# Side-chain swaps in a minibinder for a DUF4936 family protein

The target is a DUF4936 family protein from unclassified Roseateles, possibly one domain of it.

Target sequence: MSQTTETVELYVYYKLDPAQAEEARRAFDLGFAAGVRLLQRQDSGADGSGSTLLTWMEIYRGPKEAVFALEAQVAQALAPFITAARHQECFRPLMPGMPSMPLTPVEPQDFTKP

Starting minibinder: NNKFESVEVTIKGEKPFKYKIMKMSMFKKESNLVLKVFLANREAVLKKYGPDELNPKMRKLLKRQIRAIKKELKRRQ

Computed backbone of the complex, before any changes:
Amino acid sequence: MSQTTETVELYVYYKLDPAQAEEARRAFDLGFAAGVRLLQRQDSGADGSGSTLLTWMEIYRGPKEAVFALEAQVAQALAPFITAARHQECFRPLMPGMPSMPLTPVEPQDFTKP
Amino acid sequence: NNKFESVEVTIKGEKPFKYKIMKMSMFKKESNLVLKVFLANREAVLKKYGPDELNPKMRKLLKRQIRAIKKELKRRQ
Repeated sequence: MSQTTETVELYVYYKLDPAQAEEARRAFDLGFAAGVRLLQRQDSGADGSGSTLLTWMEIYRGPKEAVFALEAQVAQALAPFITAARHQECFRPLMPGMPSMPLTPVEPQDFTKP
Repeated sequence: NNKFESVEVTIKGEKPFKYKIMKMSMFKKESNLVLKVFLANREAVLKKYGPDELNPKMRKLLKRQIRAIKKELKRRQ
């Protein structure tokens, strides 16, 4: 049965200091690895680029209410390590009922595998 | 934010860190959709970290949260 809550994809990105990245990743992995993908922009952090900051992207998919609740939890967990502004872009399907391609299956994944 | 509490977490081989987790008292105020997402999250953490890879207090807390979420979802049926 369709409900009033739409499935959305939320993209959240920000810059961070490489010195804080390992702690931030551990906090993220502990609390949010299932249901959220964390990506680092491929060319961020290079010394020759004129910037040493990393750029991370978080990708959330699911019912809008749940996605934003999870994002709020992630933001709280990362705040001790990442003080840069979190930029958000939220997308909905162009047509009702169009399935979003899952980036994270509903089943748990083992993130310790190479 | 008073919806969250800080807990100390130790992952094997790493420095301890403070982690913010939603208080169990807040579960009855959350929608079923949010609770199901939190349930999946807590279960995934317990699967990712083995019995000696996460400090015992944190493992016990996650198990209590899983039980509390499941109980609340059942009460809403």

All structures and binding effects described here are computed predictions, not measurements.

## Trial 1

The binder swaps Tyr19Glu and Leu54Met are predicted to impair binding. Tyr19, on strand 2, covers target Leu30, Gly31, Phe32 and Ala77, while the loop residue Leu54 only grazes target Leu30. The variant cannot be placed reliably. A carboxylate probably suits this nonpolar patch poorly, and the starting sequence remains the working design.

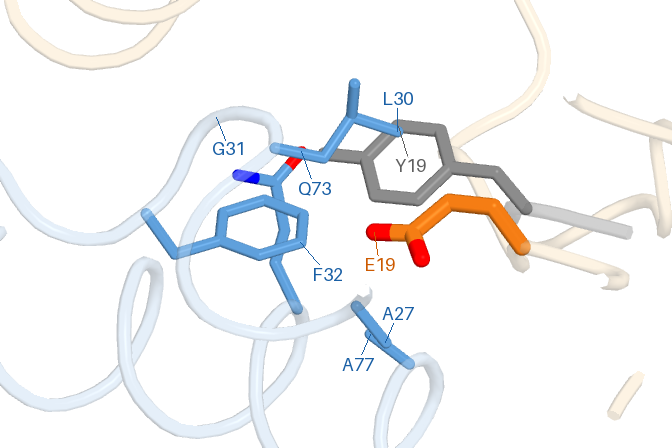
Tyr19Glu near target Leu30, Phe32 and Ala77, with the old side chain gray, the new one orange and target residues blue. Here and below, any dashes link polar atoms that lie close in one sampled model; the text follows the consensus of the predictions, so the two can differ.

## Trial 2

Tyr19Arg with Phe38Glu underperforms in silico. Phe38, on helix 2, originally rests against target Gln73, and the variant's position is uncertain. Two aromatic contacts give way to charged groups that are costly to bury, so either swap could be responsible. Neither is kept.

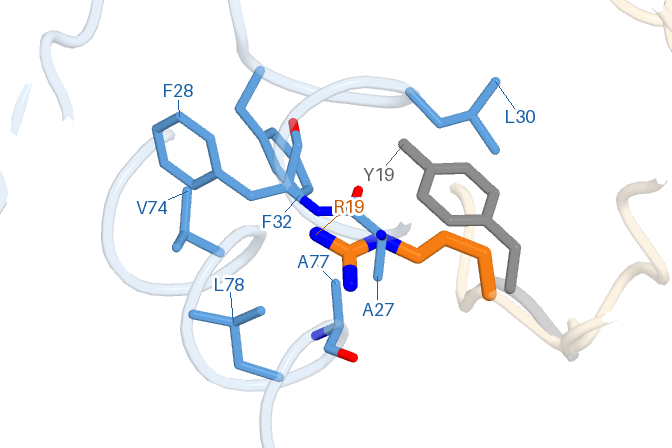
Tyr19Arg, laid onto the earlier design's pose, near target Leu30, Phe32 and Ala77.

## Trial 3

Phe38Leu and Arg42Ala, both on helix 2, are expected to hurt and are dropped. Arg42 only brushes target Gln73, making the lost Phe38 ring the likelier cause. With no dependable model of the complex, that remains an inference.

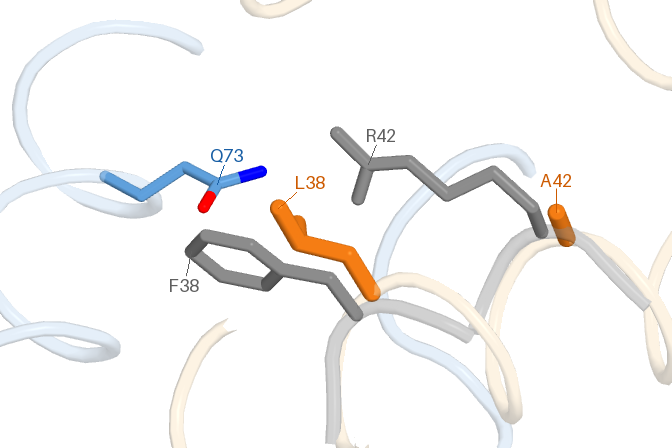
Phe38Leu and Arg42Ala beside target Gln73.

## Trial 4

Val9Pro with Arg42Glu leaves predicted binding about the same. Val9, on strand 1, touches target Leu30, and proline usually disrupts strands. The variant has no trustworthy pose to explain this tolerance, and the working design stands.

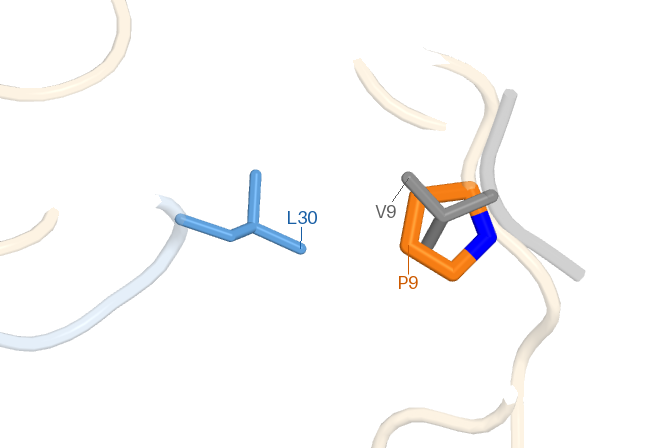
Val9Pro beside target Leu30.

## Trial 5

Lys18Thr and Met22Ile, on strand 2, are computed to be roughly neutral. Thr18 gains a faint contact with target Pro80, Ile22 skims target Gln73 as methionine did, and binder Phe38 loses its contact with that glutamine. Both swapped positions appear peripheral, and neither change is retained.

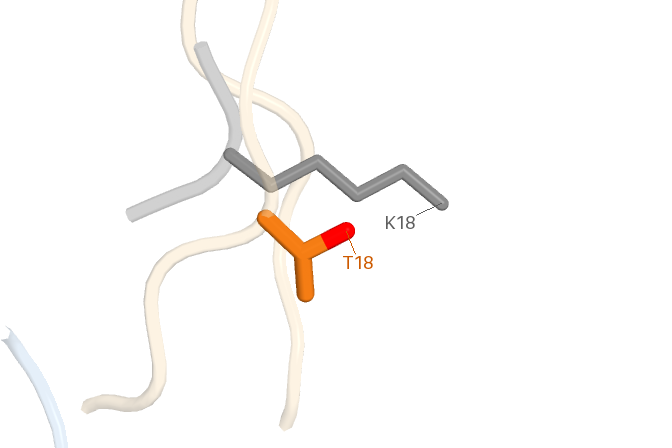
Lys18Thr, with no target residue close enough to draw.

## Trial 6

Phe17Tyr with Ala44Ile makes little difference in silico and is set aside. On strand 2, the new ring still meets target Ala27 and Leu30 but trades Arg26 for Phe81, plausibly an even exchange. On helix 2, position 44 loses only a marginal contact with target Ala34.

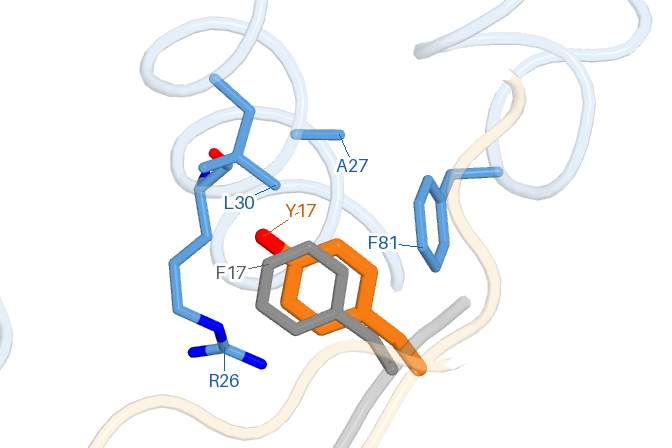
Phe17Tyr among target Arg26, Ala27, Leu30 and Phe81.

## Trial 7

Phe4Tyr with Leu33Asp is predicted to bind better. Tyr4, on strand 1, adds target Ala72 to its contacts with Gln73 and Gln76. Asp33, on helix 2, keeps target Pro63 but releases Ala66. Binder Val34 and Val37 now reach that alanine, and Phe38 reaches target Leu70, suggesting a snugger helix. The pair enters the working design.

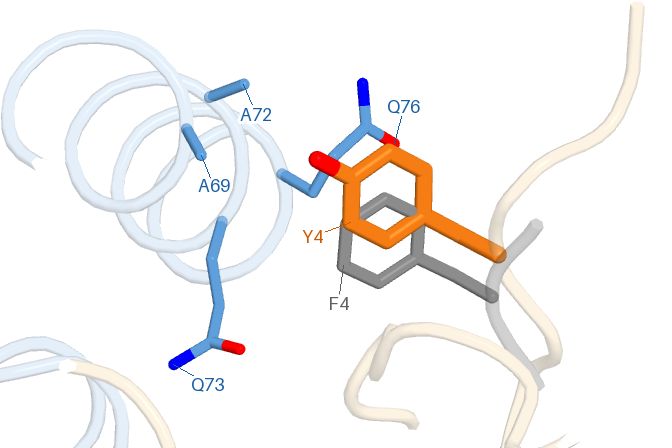
Phe4Tyr beside target Ala69, Ala72, Gln73 and Gln76.

## Trial 8

Asp33Glu with Phe38Leu is computed to be unfavorable. In the working design, Asp33 touches target Pro63 and Phe38 lies against target Ala69 and Leu70. The variant yields no reliable arrangement and is discarded. Leucine has now featured in two setbacks at position 38, hinting that hydrophobicity alone cannot replace the ring.

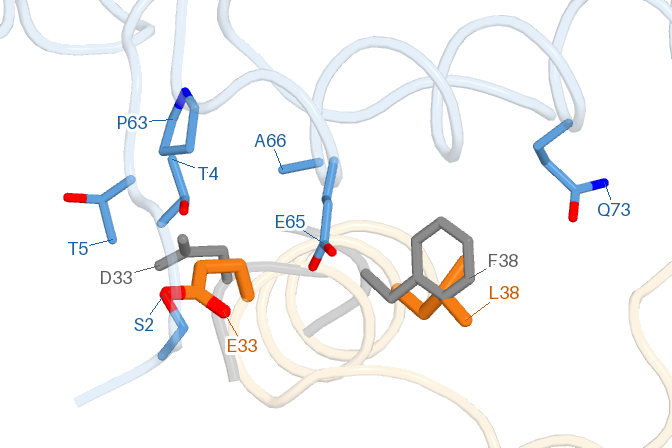
Asp33Glu and Phe38Leu with target Pro63, Glu65, Ala66 and Gln73.

## Trial 9

Ile11Leu and Phe38His are predicted to bind worse and are not kept. The loop residue Leu11 loosens isoleucine's contact with target Arg26, while the smaller, more polar His38 only grazes target Ala69 and Gln73. Binder Tyr4 also loses target Gln76, and binder Val37 loses target Ala66. Looser packing probably accounts for the decline.

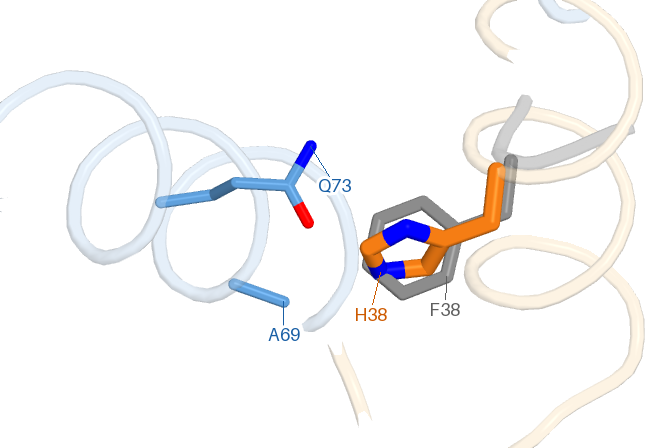
Phe38His near target Ala69 and Gln73, with the old binder laid onto the new pose.

## Trial 10

Lys20Tyr and Ile21Gln, on strand 2, are expected to change little. Tyr20 keeps target Gln76 and adds Pro80, while Gln21 gives up a slight contact with target Gln73. The added contact brings no evident net gain, so the working design is unchanged.

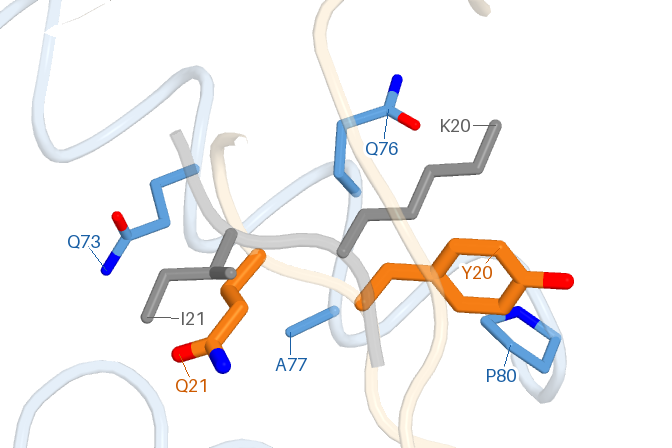
Lys20Tyr and Ile21Gln near target Gln73, Gln76, Ala77 and Pro80.

## Trial 11

Tyr4Trp with Asn41Gly outperforms the working design in silico and replaces it. Trp4 offers a broader ring to the same target residues, Ala72, Gln73 and Gln76. On helix 2, Gly41 forfeits a hydrogen bond to the backbone of target Phe32, and binder Val34, Val37 and Phe38 each shed a contact. The larger ring may compensate, but the contacts do not clearly explain the gain.

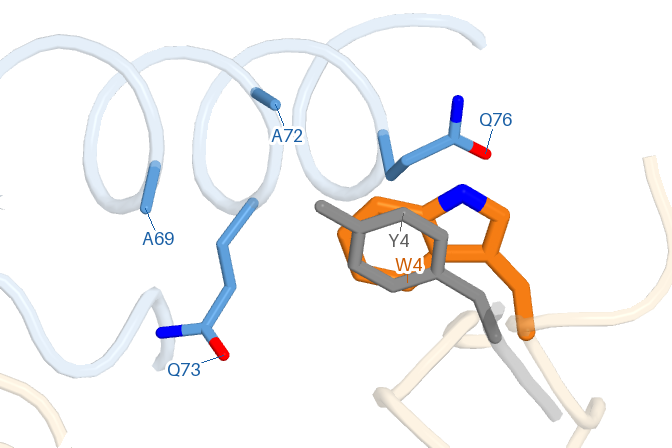
Tyr4Trp against target Ala69, Ala72, Gln73 and Gln76.

## Trial 12

Phe17Trp with the reversion Gly41Asn is predicted to improve binding. Trp17 adds target Ala27 to Leu30 and Phe81, a nonpolar patch suited to a large ring. Asn41 hydrogen-bonds to target Gln73 and to the backbone at Leu30 and Phe32, although binder Tyr19 and Ile21 lose contact with that phenylalanine. Either swap could drive the gain, and both are carried forward.

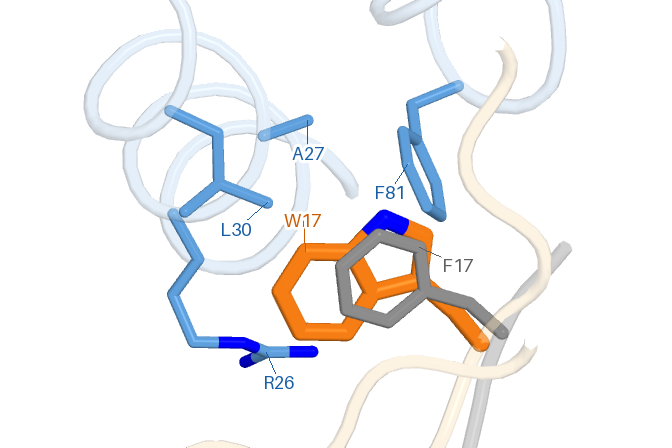
Phe17Trp among target Arg26, Ala27, Leu30 and Phe81.

## Trial 13

Glu30Lys with Asn41Gly is computed to be favorable, and both are adopted. Binder Lys30, in a loop, lightly touches target Glu65, where a positive charge may fit better. Gly41 surrenders the asparagine's hydrogen bonds, and the binder shifts: Trp17 reaches target Pro80, Ile21 regains target Phe32, and the Lys20 backbone bonds to target Gln73. Since both directions at position 41 have accompanied gains, neither residue is clearly superior.

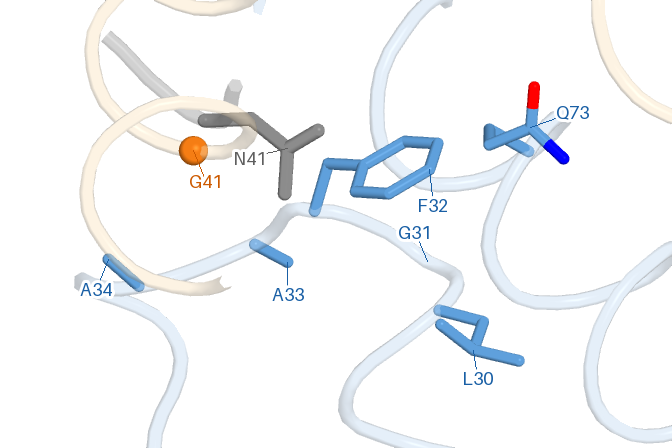
Asn41Gly near target Leu30, Gly31, Phe32, Ala34 and Gln73.

## Trial 14

Lys30Asn with Phe38Val is predicted to bind far worse, and both are rejected. Asn30 no longer reaches target Glu65, and Val38 loses the ring's contact with target Ala69. Binder Trp17, Val34 and Tyr49 also lose contacts. Valine is short and a poor helix former, so it may explain much of the damage.

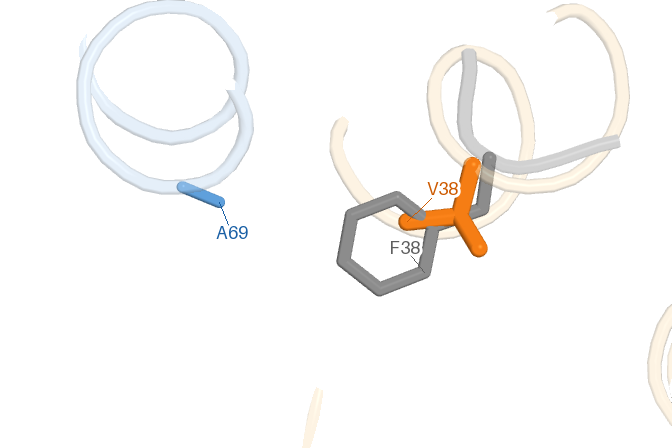
Phe38Val beside target Ala69.

## Trial 15

Tyr19Ala and Val34Gly are expected to hurt severely. Tyr19 had covered target Leu30 and Ala77, while Val34, on helix 2, had met target Glu65, Ala66 and Ala69. The variant cannot be positioned with confidence, but trimming both side chains presumably hollows out two parts of the interface. The working design keeps both originals.

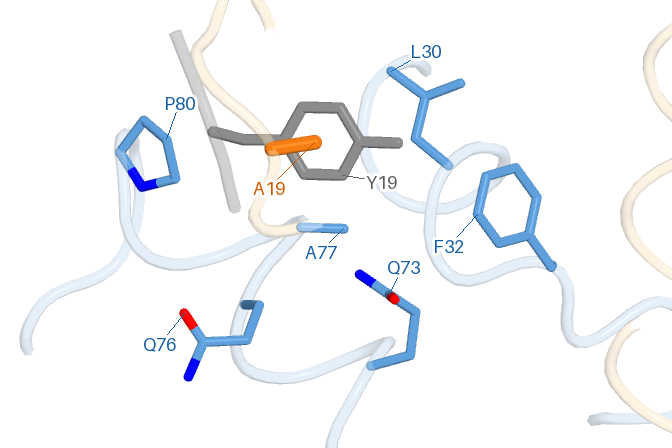
Tyr19Ala, laid onto the earlier design's pose, near target Leu30, Phe32, Ala77 and Pro80.

## Trial 16

Met22Leu and Leu62Ile are expected to help and join the working design. Ile62, on helix 3, touches target Phe32 as leucine did. The backbone hydrogen bonds from binder positions 20 and 22 to target Gln73 disappear, but binder Arg42 bonds to it instead, and Phe38 gains target Leu70 and Gln73. These conservative swaps may act indirectly by reseating helix 2.

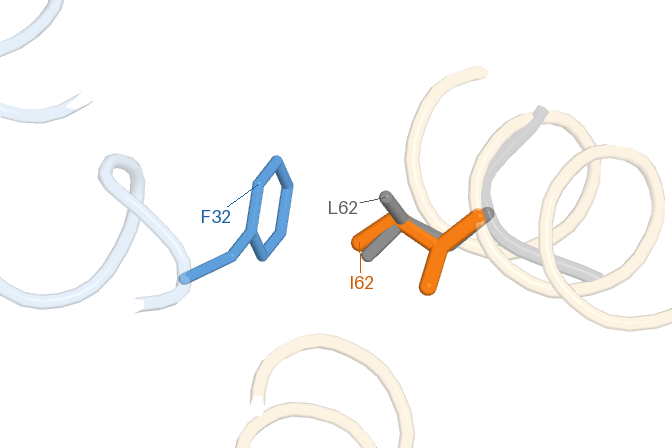
Leu62Ile beside target Phe32.

## Trial 17

Arg42Pro with Tyr49Phe underperforms by a wide margin in silico. Arg42 had lain against target Phe32 and bonded to Gln73, while the loop residue Tyr49 had hydrogen-bonded to target Asp29. No dependable pose emerges. Proline probably distorts helix 2, and phenylalanine lacks tyrosine's bonding hydroxyl. Neither swap is kept.

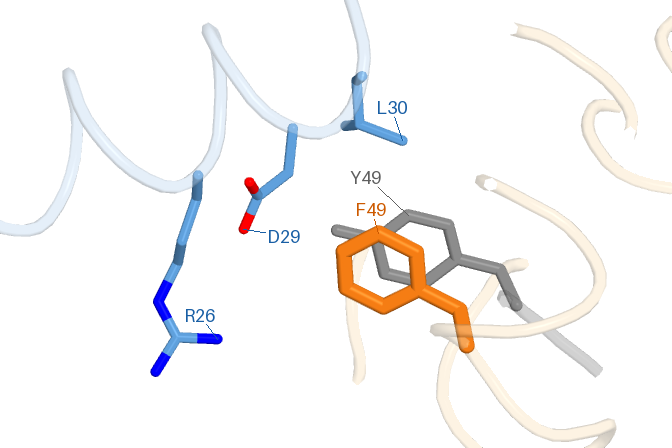
Tyr49Phe near target Arg26, Asp29 and Leu30.

## What this target wants from a binder

The best design comes from trial 16. It carries Phe4Trp, Phe17Trp, Met22Leu, Glu30Lys, Leu33Asp, Asn41Gly and Leu62Ile, and is predicted to bind far better than the start, with a confidently modelled interface.

Final minibinder: NNKWESVEVTIKGEKPWKYKILKMSMFKKKSNDVLKVFLAGREAVLKKYGPDELNPKMRKLIKRQIRAIKKELKRRQ

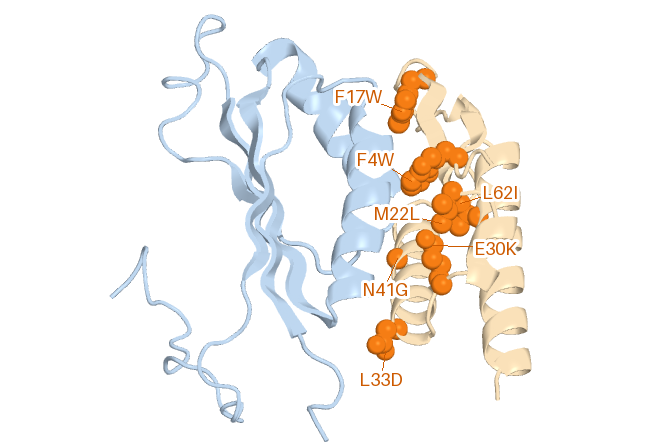
The final complex, with the target pale blue, the binder pale orange and side chains that differ from the start as orange spheres.

Because swaps came in pairs, individual preferences are inferred. The predictions favor four aromatic binder anchors: Trp4 against target Ala72, Gln73 and Gln76; Trp17 against target Ala27, Leu30, Pro80 and Phe81; Tyr19 against target Leu30, Ala77 and Pro80; and Phe38 against target Ala69, Leu70 and Gln73.

Compact nonpolar side chains fill in around them. Binder Val34 and Val37 meet target Ala66, while binder Ile21, Val45 and Ile62 surround target Phe32. Polar partners complete the modelled interface: binder Glu14 with target Arg26, binder Ser31 with target Glu65, binder Arg42 with target Gln73, and binder Lys48 and Tyr49 with target Asp29.

The predictions argue most consistently against shrinking or charging binder Tyr19 and Phe38, since every variant replacing either fares worse. They also counsel caution with glycine at binder position 34, proline at 42 and losing the hydroxyl at 49.